# Reading an antibody interface with an Lrp/AsnC family regulator

The starting design is an antibody Fv, a pair of heavy and light variable domains, set against an Lrp/AsnC family transcriptional regulator from Actinomycetes. All structures and outcomes here are computed predictions, untested by experiment.

Target sequence, possibly a single domain: MITGYRAIVDPAKLGLGITAHIRLRTSHAQLEQALALASRTPDITAIRRVTGEDCLLCDVHCSDARRLETIIDSLARFGPVTTALVLHDYSARALTPAPE

Starting design: VH: QVQLVQSGAEVKKPGASVKVSCKAFGYTLTNSNIHWVRQAPGQGLEWVGWINPDFGNSRYAQKFQGRVTMTRDTSISTAYMELSRLRSDDTAVYYCARLKKGENIYFDSWGQGTMVTVSS VL: DIQMTQSPSSVSASVGDRVTIACQASQYIDNQLNWYQQRPGKAPQLLIYAASNLQSGVPSRFSGSGSGTDFTLTINSLQPEDFATYYCQQDYVSPFTFGGGTKLEIK

Structure prediction before any mutation:
Amino acid sequence: MITGYRAIVDPAKLGLGITAHIRLRTSHAQLEQALALASRTPDITAIRRVTGEDCLLCDVHCSDARRLETIIDSLARFGPVTTALVLHDYSARALTPAPE
Amino acid sequence: QVQLVQSGAEVKKPGASVKVSCKAFGYTLTNSNIHWVRQAPGQGLEWVGWINPDFGNSRYAQKFQGRVTMTRDTSISTAYMELSRLRSDDTAVYYCARLKKGENIYFDSWGQGTMVTVSS
Amino acid sequence: DIQMTQSPSSVSASVGDRVTIACQASQYIDNQLNWYQQRPGKAPQLLIYAASNLQSGVPSRFSGSGSGTDFTLTINSLQPEDFATYYCQQDYVSPFTFGGGTKLEIK
Repeated sequence: MITGYRAIVDPAKLGLGITAHIRLRTSHAQLEQALALASRTPDITAIRRVTGEDCLLCDVHCSDARRLETIIDSLARFGPVTTALVLHDYSARALTPAPE
Repeated sequence: QVQLVQSGAEVKKPGASVKVSCKAFGYTLTNSNIHWVRQAPGQGLEWVGWINPDFGNSRYAQKFQGRVTMTRDTSISTAYMELSRLRSDDTAVYYCARLKKGENIYFDSWGQGTMVTVSS
Repeated sequence: DIQMTQSPSSVSASVGDRVTIACQASQYIDNQLNWYQQRPGKAPQLLIYAASNLQSGVPSRFSGSGSGTDFTLTINSLQPEDFATYYCQQDYVSPFTFGGGTKLEIK
């Protein structure tokens, strides 16, 4: 089932020259607050709760390193942050249905 | 009720270090970040940094980076701020303060302040 | 860093007066602006958070307004206990800077 369509846009063409992935380790007590902050941060384009120690994985597209630092520091209030700067994005592949 | 009780006044010589304590009552220390704010005599308020007592991670204002260390001991519900290589312009009242709500930084509970005097 | 500029630096007023204190941020901070009252010899106390929300226990004569870069604190019908210094503080981005303060003196 197709749930929608959208264009694939190069973030650099929108002035968003920095792409990063931020992993936030947080506690159950602070998780809701961390989600609220991440959800209202416009540079954070996807938020995933991943397995492990109460972790959030945030996809970031922002203008420059100073803006990235600001985002990192704001999330760090809720726990340790690990940041991976994306150097090259190798294209996503189409979905393949699971074998029967 | 929520109460933050700080250690007593300190007099130090230039080049020394000071460690100020902030003991929390009426809530679980690990539920909120502790911020440190200072005020030189007759001057305004200056943010120093914060510690997350649960994980022990911290962030400092650039001005203090390399001279300040914030720690905690959750077993006695106490946060600490240590400032090294003291100068006369570090003379100030140092406050610890607690957040009331999660993602916003507004301080609804303050310690009574600790006067640190740096003089030869 | 975001600079927070308060004006005036001091004001003299009479009991019953309306007093307005301004706070300007050097860049956009949405509504992430807080106001504190500090009486002589005491720790600061929160009055208003998120520009306009009154902290529990704060008299209704205090109000805050503004967004973006320009904010105001208003005291309607000034009382003797309002003699204090008032600080604004932004919580938008670290370091969380304070305004220089406004000392309110009663004539």

Numbering runs sequentially along each chain, and antibody residues are labelled heavy or light.

The heavy chain makes most of the contacts. In CDR-H2, heavy F55 lies against target R25, T26, S27, G79 and P80, while heavy W50 rests on target A76 and R77 at the end of a helix. Heavy N33, N52 and N57 hydrogen-bond to the nearby target backbone, and heavy R59 forms a salt bridge with target D73. CDR-H3 reaches both target R77 and a second helix bearing Q33, A36 and R40. Light V93 touches target T70.

## Step 1: Heavy N31→D

Heavy N31, in CDR-H1, only grazes target A29. Mutating it to aspartate is predicted to leave binding about the same, so the starting design remains the current lead.

The aspartate finds no lasting contact. Heavy G102 also loses its hydrogen bond to target Q33, and heavy E103 its polar links to target R40 and R77, which suggests that these interactions contribute little.

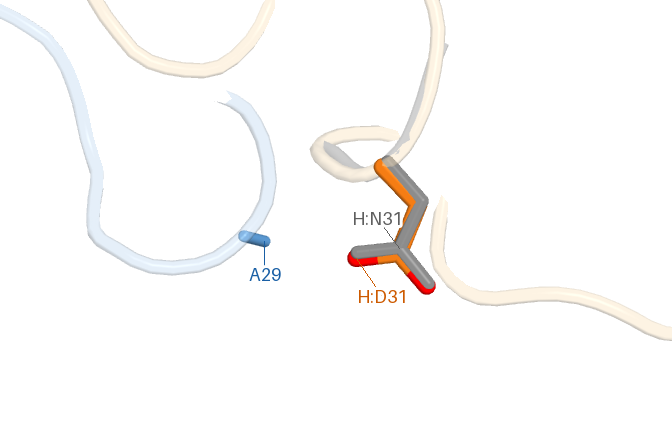
Heavy N31→D is shown near target A29, with the old side chain gray, the new one orange and target residues blue. The close-ups each come from a single predicted structure, whose polar contacts are dashed; the text follows the consensus of the predictions, so the two can differ.

## Step 2: Light V93→D

Light V93, in CDR-L3, rests against target T70. With aspartate here, the antibody is about as likely to bind, by the model, and the mutation is not kept.

The new carboxylate forms a salt bridge with target R66 and a hydrogen bond with T70. These may only repay the cost of drawing charged groups out of water.

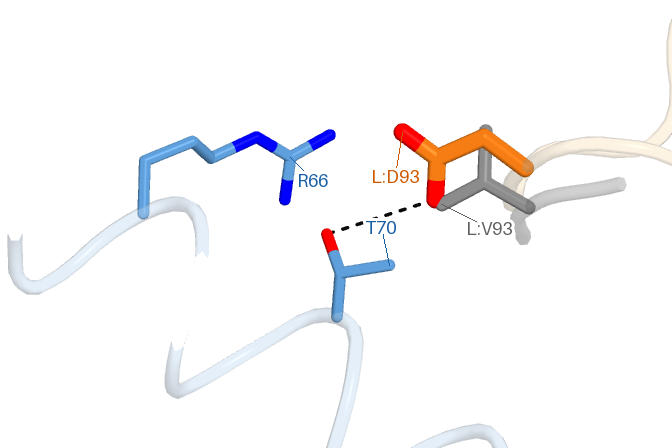
Light V93→D is shown with target R66 and T70.

## Step 3: Heavy G102→K

Heavy G102, in CDR-H3, hydrogen-bonds to target Q33 through its backbone. Lysine at this position is predicted to weaken binding, and glycine stays.

The variant cannot be placed reliably on the target. The loop may need the small size or backbone freedom of glycine, and a positive charge may suit this arginine-rich surface poorly.

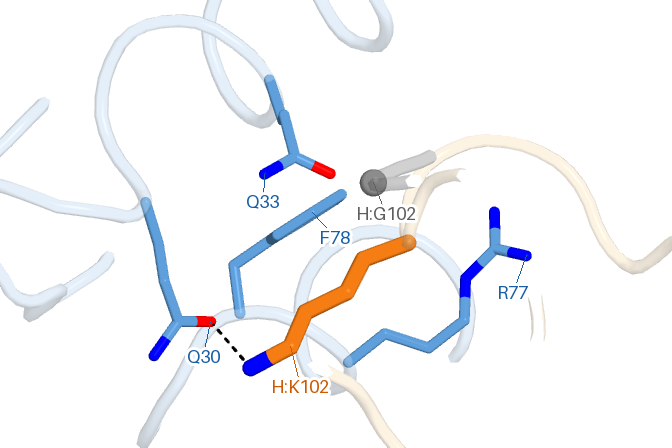
Heavy G102→K is shown with target Q30, Q33, R77 and F78.

## Step 4: Heavy N52→Y and G102→S

Heavy N52, in CDR-H2, hydrogen-bonds to the backbone of target R77, and heavy G102 bonds to target Q33. Together, tyrosine and serine are predicted to impair binding severely. Neither is kept.

No dependable binding arrangement emerges. Tyrosine may crowd a site that fits asparagine, or serine may restrict CDR-H3, but the paired change cannot separate these effects.

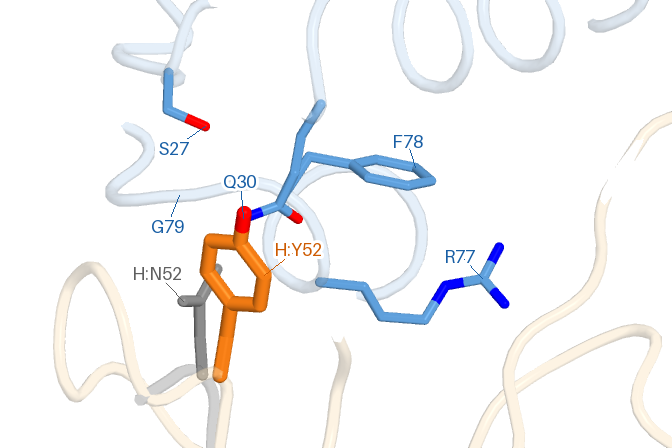
Heavy N52→Y is overlaid on the earlier pose, near target S27, Q30, R77, F78 and G79.

## Step 5: Heavy N31→D and D54→E

Heavy N31 lightly touches target A29, while heavy D54, in CDR-H2, just reaches target S27 and Q30. The double mutation is predicted to strengthen binding, and this variant becomes the current lead.

Heavy E54 hydrogen-bonds to target S27 and Q30, whereas heavy D31 has no stable partner. Since heavy N31→D alone makes little difference in step 1, the gain probably depends on the glutamate. Its extra methylene group can carry the same charge into hydrogen-bonding range.

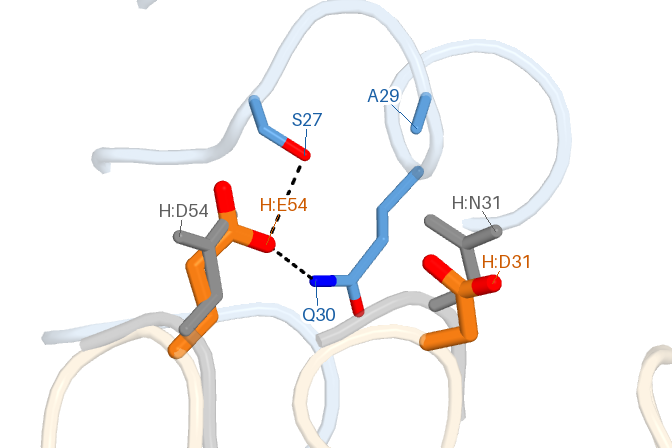
Heavy D54→E and N31→D are shown with target S27, A29 and Q30.

## Step 6: Light Q32→Y

Light Q32, in CDR-L1, has no consistent contact with the target. Predicted binding hardly changes with tyrosine, and the current lead stands.

The ring lies against target R40, and light F96 meets target R77. However, heavy G102 and E103 give up their polar links to target Q33, R40 and R77. The new packing may add little, or merely offset those losses.

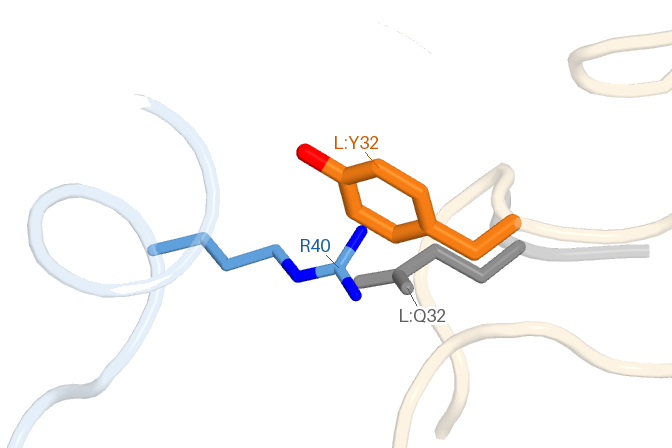
Light Q32→Y is shown beside target R40, with the old binder overlaid on the new pose.

## Step 7: Heavy F55→W and R59→G

Within CDR-H2, heavy F55 covers target R25 to S27, G79 and P80, and heavy R59 pairs with target D73. Changing them to tryptophan and glycine makes the antibody far less likely to bind, by the model, so both mutations are dropped.

The modelled pose is too uncertain to interpret. Tryptophan may be too large for the patch, and glycine cannot form the salt bridge. Either or both could be responsible.

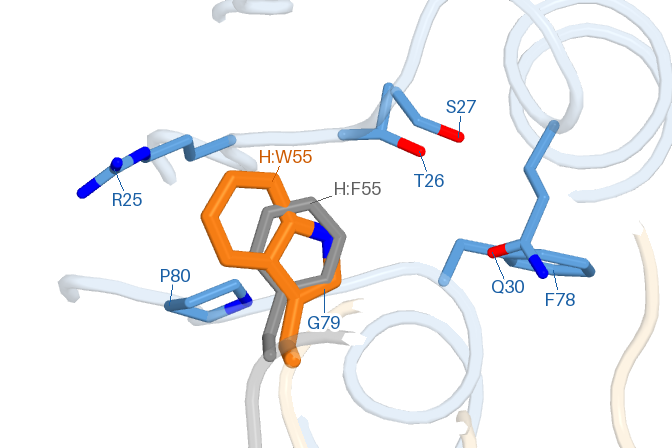
Heavy F55→W is shown with target R25 to S27, Q30 and F78 to P80.

## Step 8: Heavy I105→F

Heavy I105, in CDR-H3, leans on target R77. Phenylalanine here is predicted to improve binding greatly, and the mutation joins the current lead.

The ring contacts target Q33, L37, R40 and F78, spanning both helices. Heavy L99 now meets target F78, heavy D31 touches target A29, and heavy N33 hydrogen-bonds to target Q30. Meanwhile, heavy E103 loses its salt bridge to target R40 and its bond to R77, and light V93 eases away from target T70. Burying the nonpolar surface of target L37 and F78 under a broad ring probably outweighs these losses.

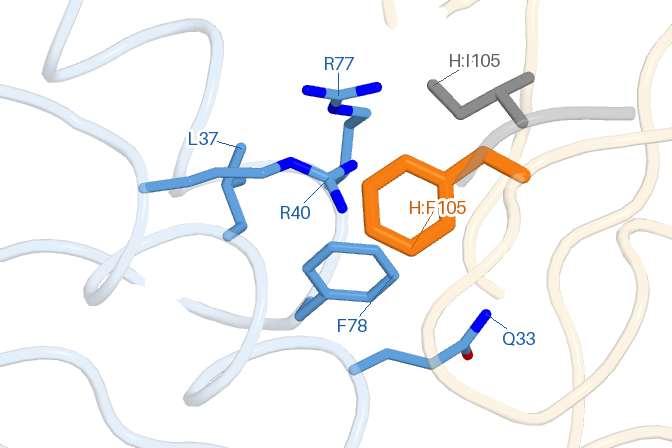
Heavy I105→F is shown with target Q33, L37, R40, R77 and F78, with the old binder overlaid on the new pose.

## Step 9: Heavy N52→D and F55→Y

Heavy N52 now hydrogen-bonds to target Q30 as well as the R77 backbone, and heavy F55 still covers its patch around target S27 and P80. A large weakening of binding is predicted for aspartate and tyrosine together, and the current lead is retained.

The variant has no trustworthy pose. Aspartate cannot donate a hydrogen bond as asparagine does, and the tyrosine hydroxyl may not fit the patch. Both explanations are plausible, but neither is tested alone.

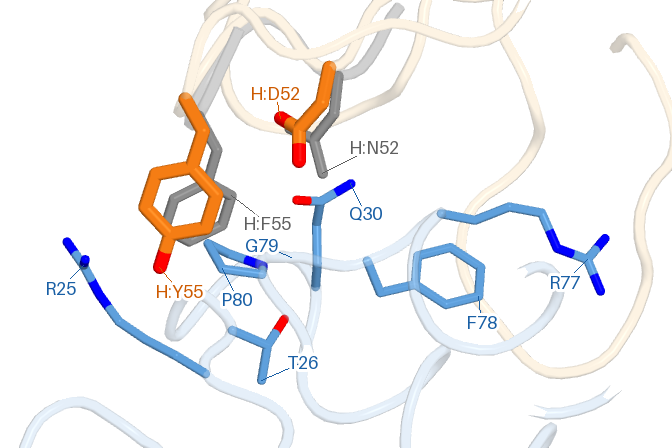
Heavy F55→Y and N52→D are overlaid on the earlier pose, near target R25, T26, Q30 and R77 to P80.

## Step 10: Heavy N33→R

Heavy N33, in CDR-H1, hydrogen-bonds to target Q30 and the backbone of R77. By the model, the arginine variant is much less likely to bind, and it is set aside.

Its contacts cannot be assigned with confidence. A long, charged side chain is probably hard to accommodate in the middle of the interface.

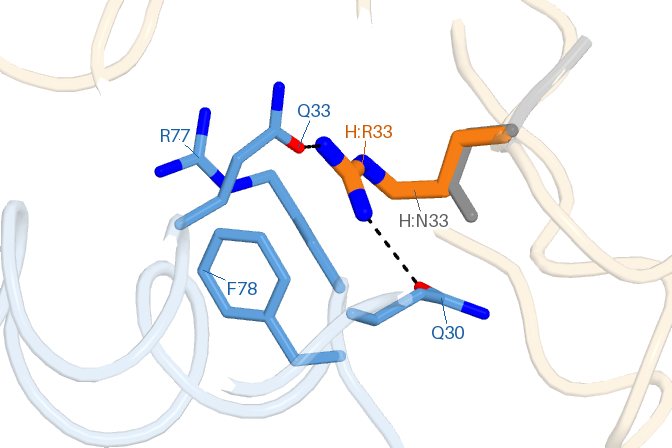
Heavy N33→R is shown with target Q30, Q33, R77 and F78.

## Step 11: Heavy D31→L

In the current lead, heavy D31 of CDR-H1 sits against target A29. Leucine is predicted to weaken binding sharply, so aspartate stays.

Leucine makes no lasting contact. Heavy N33 loses target Q30, and heavy L99 loses target F78. Heavy E54 trades packing for a hydrogen bond at target S27, while heavy N57 and K101 gain contact with target G79 and Q33, respectively. A polar residue may help seat the loop, although these shifts do not fully explain so large an effect.

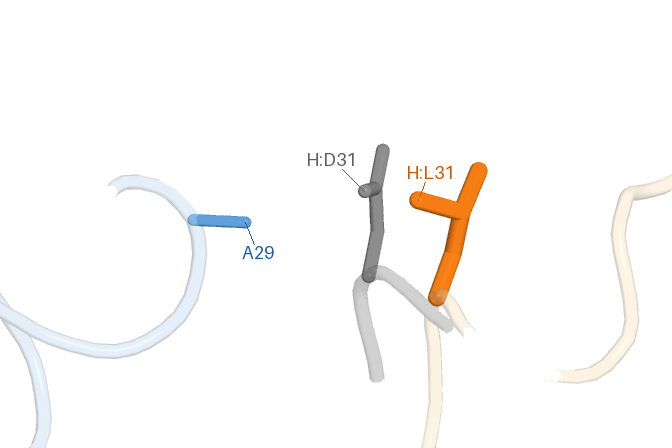
Heavy D31→L is shown near target A29.

## Step 12: Heavy K100→S

Heavy K100, in CDR-H3, makes a backbone hydrogen bond to target Q33. With serine, the antibody is more likely to bind, by the model, and this variant becomes the current lead.

The backbone bond persists, and heavy F105 gains contact with target R77. Serine adds no contact itself, so the benefit is probably indirect. Removing a long, positive side chain may let the loop settle more closely.

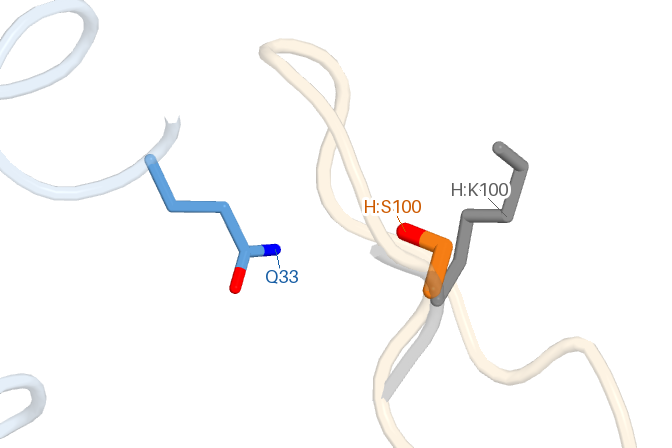
Heavy K100→S is shown beside target Q33.

## Step 13: Heavy N33→I and light Q32→F

Heavy N33 bonds to target Q30 and the R77 backbone, while light Q32 now brushes target R40. Introducing isoleucine and phenylalanine leaves predicted binding essentially level, and neither is carried forward.

Heavy I33 nestles against target R77 and F78, and light F32 against target R40. Among other shifts, heavy T30 bonds to target Q30, heavy L99 replaces heavy F105 on target R77, and light D91 replaces heavy E103 in bonding to target R40. The new contacts appear to balance those lost.

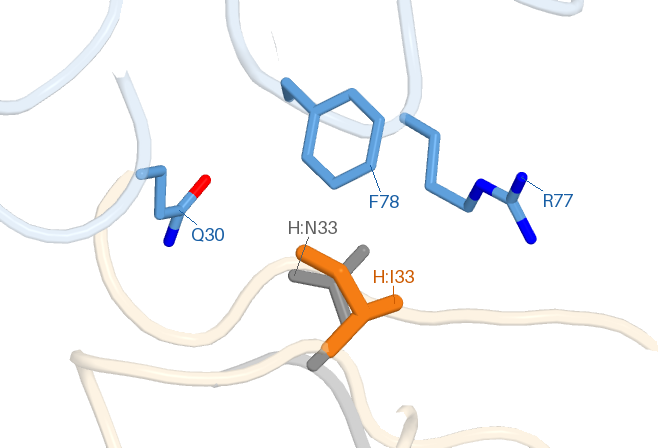
Heavy N33→I is shown with target Q30, R77 and F78.

## Step 14: Heavy N33→P

Proline replaces heavy N33, the partner of target Q30 and R77. The antibody is about equally likely to bind, by the model, so the current lead is unchanged.

The proline ring contacts target R77 and F78. Heavy T30, S32 and H35 gain hydrogen bonds to target Q30, Q33 and R77, respectively, while heavy G102 loses target Q33 and heavy F105 loses target R77. A compact nonpolar residue can apparently stand in for asparagine when its neighbors supply the polar contacts.

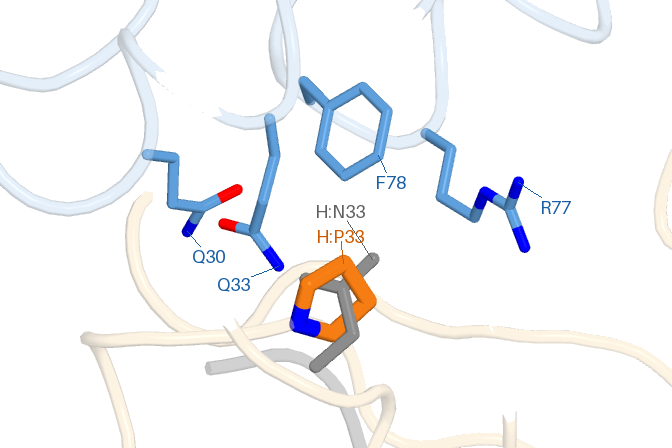
Heavy N33→P is shown with target Q30, Q33, R77 and F78.

## Step 15: Heavy N33→E

Glutamate takes the place of heavy N33, which bonds to target Q30 and R77. The mutation is predicted to impair binding greatly and is not kept.

Heavy E33 does form a salt bridge with target R77, and heavy T30 and F55 gain contacts with target Q30 and F78, respectively. Yet heavy W50 loses target A76, heavy L99 loses target F78, and heavy F105 loses target R77. Burying a charge and disturbing this packing probably cost more than the salt bridge returns.

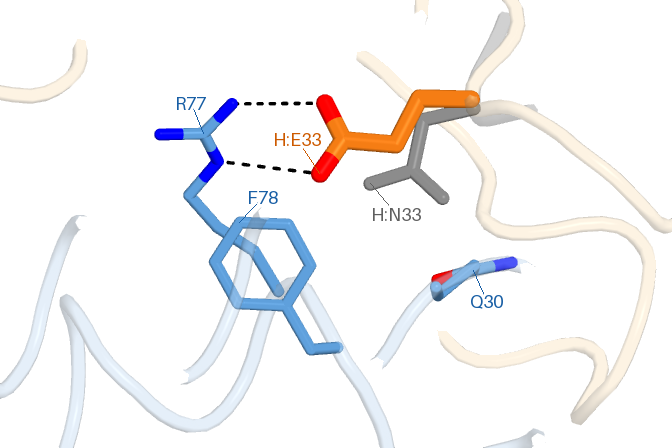
Heavy N33→E is shown with target Q30, R77 and F78.

## Step 16: Light V93→E

Light V93, in CDR-L3, now only skims target T70. Glutamate is predicted neither to strengthen nor to weaken binding appreciably, and valine stays.

The longer side chain rests against target T70. As with aspartate in step 2, contact at this apparently peripheral site seems to matter little.

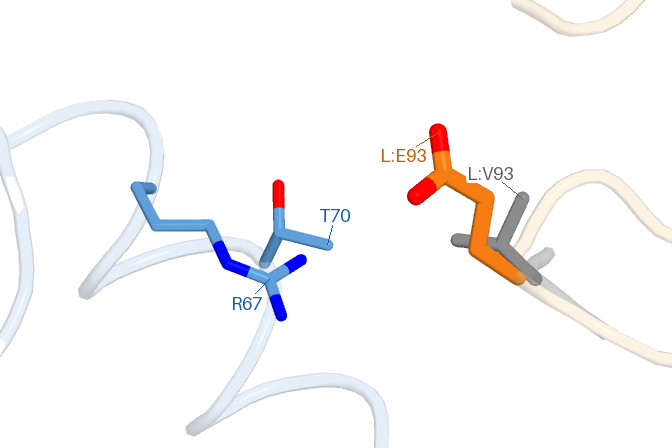
Light V93→E is shown with target R67 and T70.

## The resulting design

The best-ranked variant is the lead from step 12, carrying heavy N31→D, D54→E, K100→S and I105→F. By the model, it is far more likely to bind than the starting design, and its interface is predicted with confidence.

Final design: VH: QVQLVQSGAEVKKPGASVKVSCKAFGYTLTDSNIHWVRQAPGQGLEWVGWINPEFGNSRYAQKFQGRVTMTRDTSISTAYMELSRLRSDDTAVYYCARLSKGENFYFDSWGQGTMVTVSS VL: DIQMTQSPSSVSASVGDRVTIACQASQYIDNQLNWYQQRPGKAPQLLIYAASNLQSGVPSRFSGSGSGTDFTLTINSLQPEDFATYYCQQDYVSPFTFGGGTKLEIK

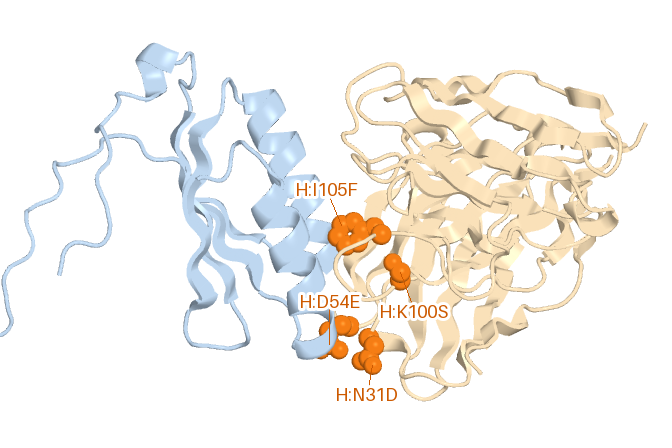
The final complex is shown with the target pale blue, the binder pale orange and side chains that differ from the start as orange spheres.

## What this target wants from a binder

The predictions favor close packing around target R77 and F78. Phenylalanine at heavy 105 links this region to target Q33, L37 and R40, supported by heavy L99, heavy W50 and light F96. Elsewhere in CDR-H3, serine at heavy 100 and glycine at heavy 102 are each preferred to lysine.

In CDR-H2, the favored design has heavy F55 on the patch around target S27 and P80, heavy N52 and N57 bonded to the target backbone, and heavy R59 paired with target D73. Changes at heavy 52, 55 and 59 fare badly, though all come in double mutants. Glutamate appears to suit heavy 54 because it reaches target S27.

Heavy 33 accepts compact, uncharged residues, namely asparagine, proline or isoleucine (the last tested alongside a light-chain mutation). The predictions argue against arginine or glutamate there, and against leucine in place of a small polar residue at heavy 31. Added contacts at light 32 and 93 bring no clear gain, and neither do the new salt bridges tried. The predicted priority is to preserve the central packing and keep long, charged side chains from disrupting it.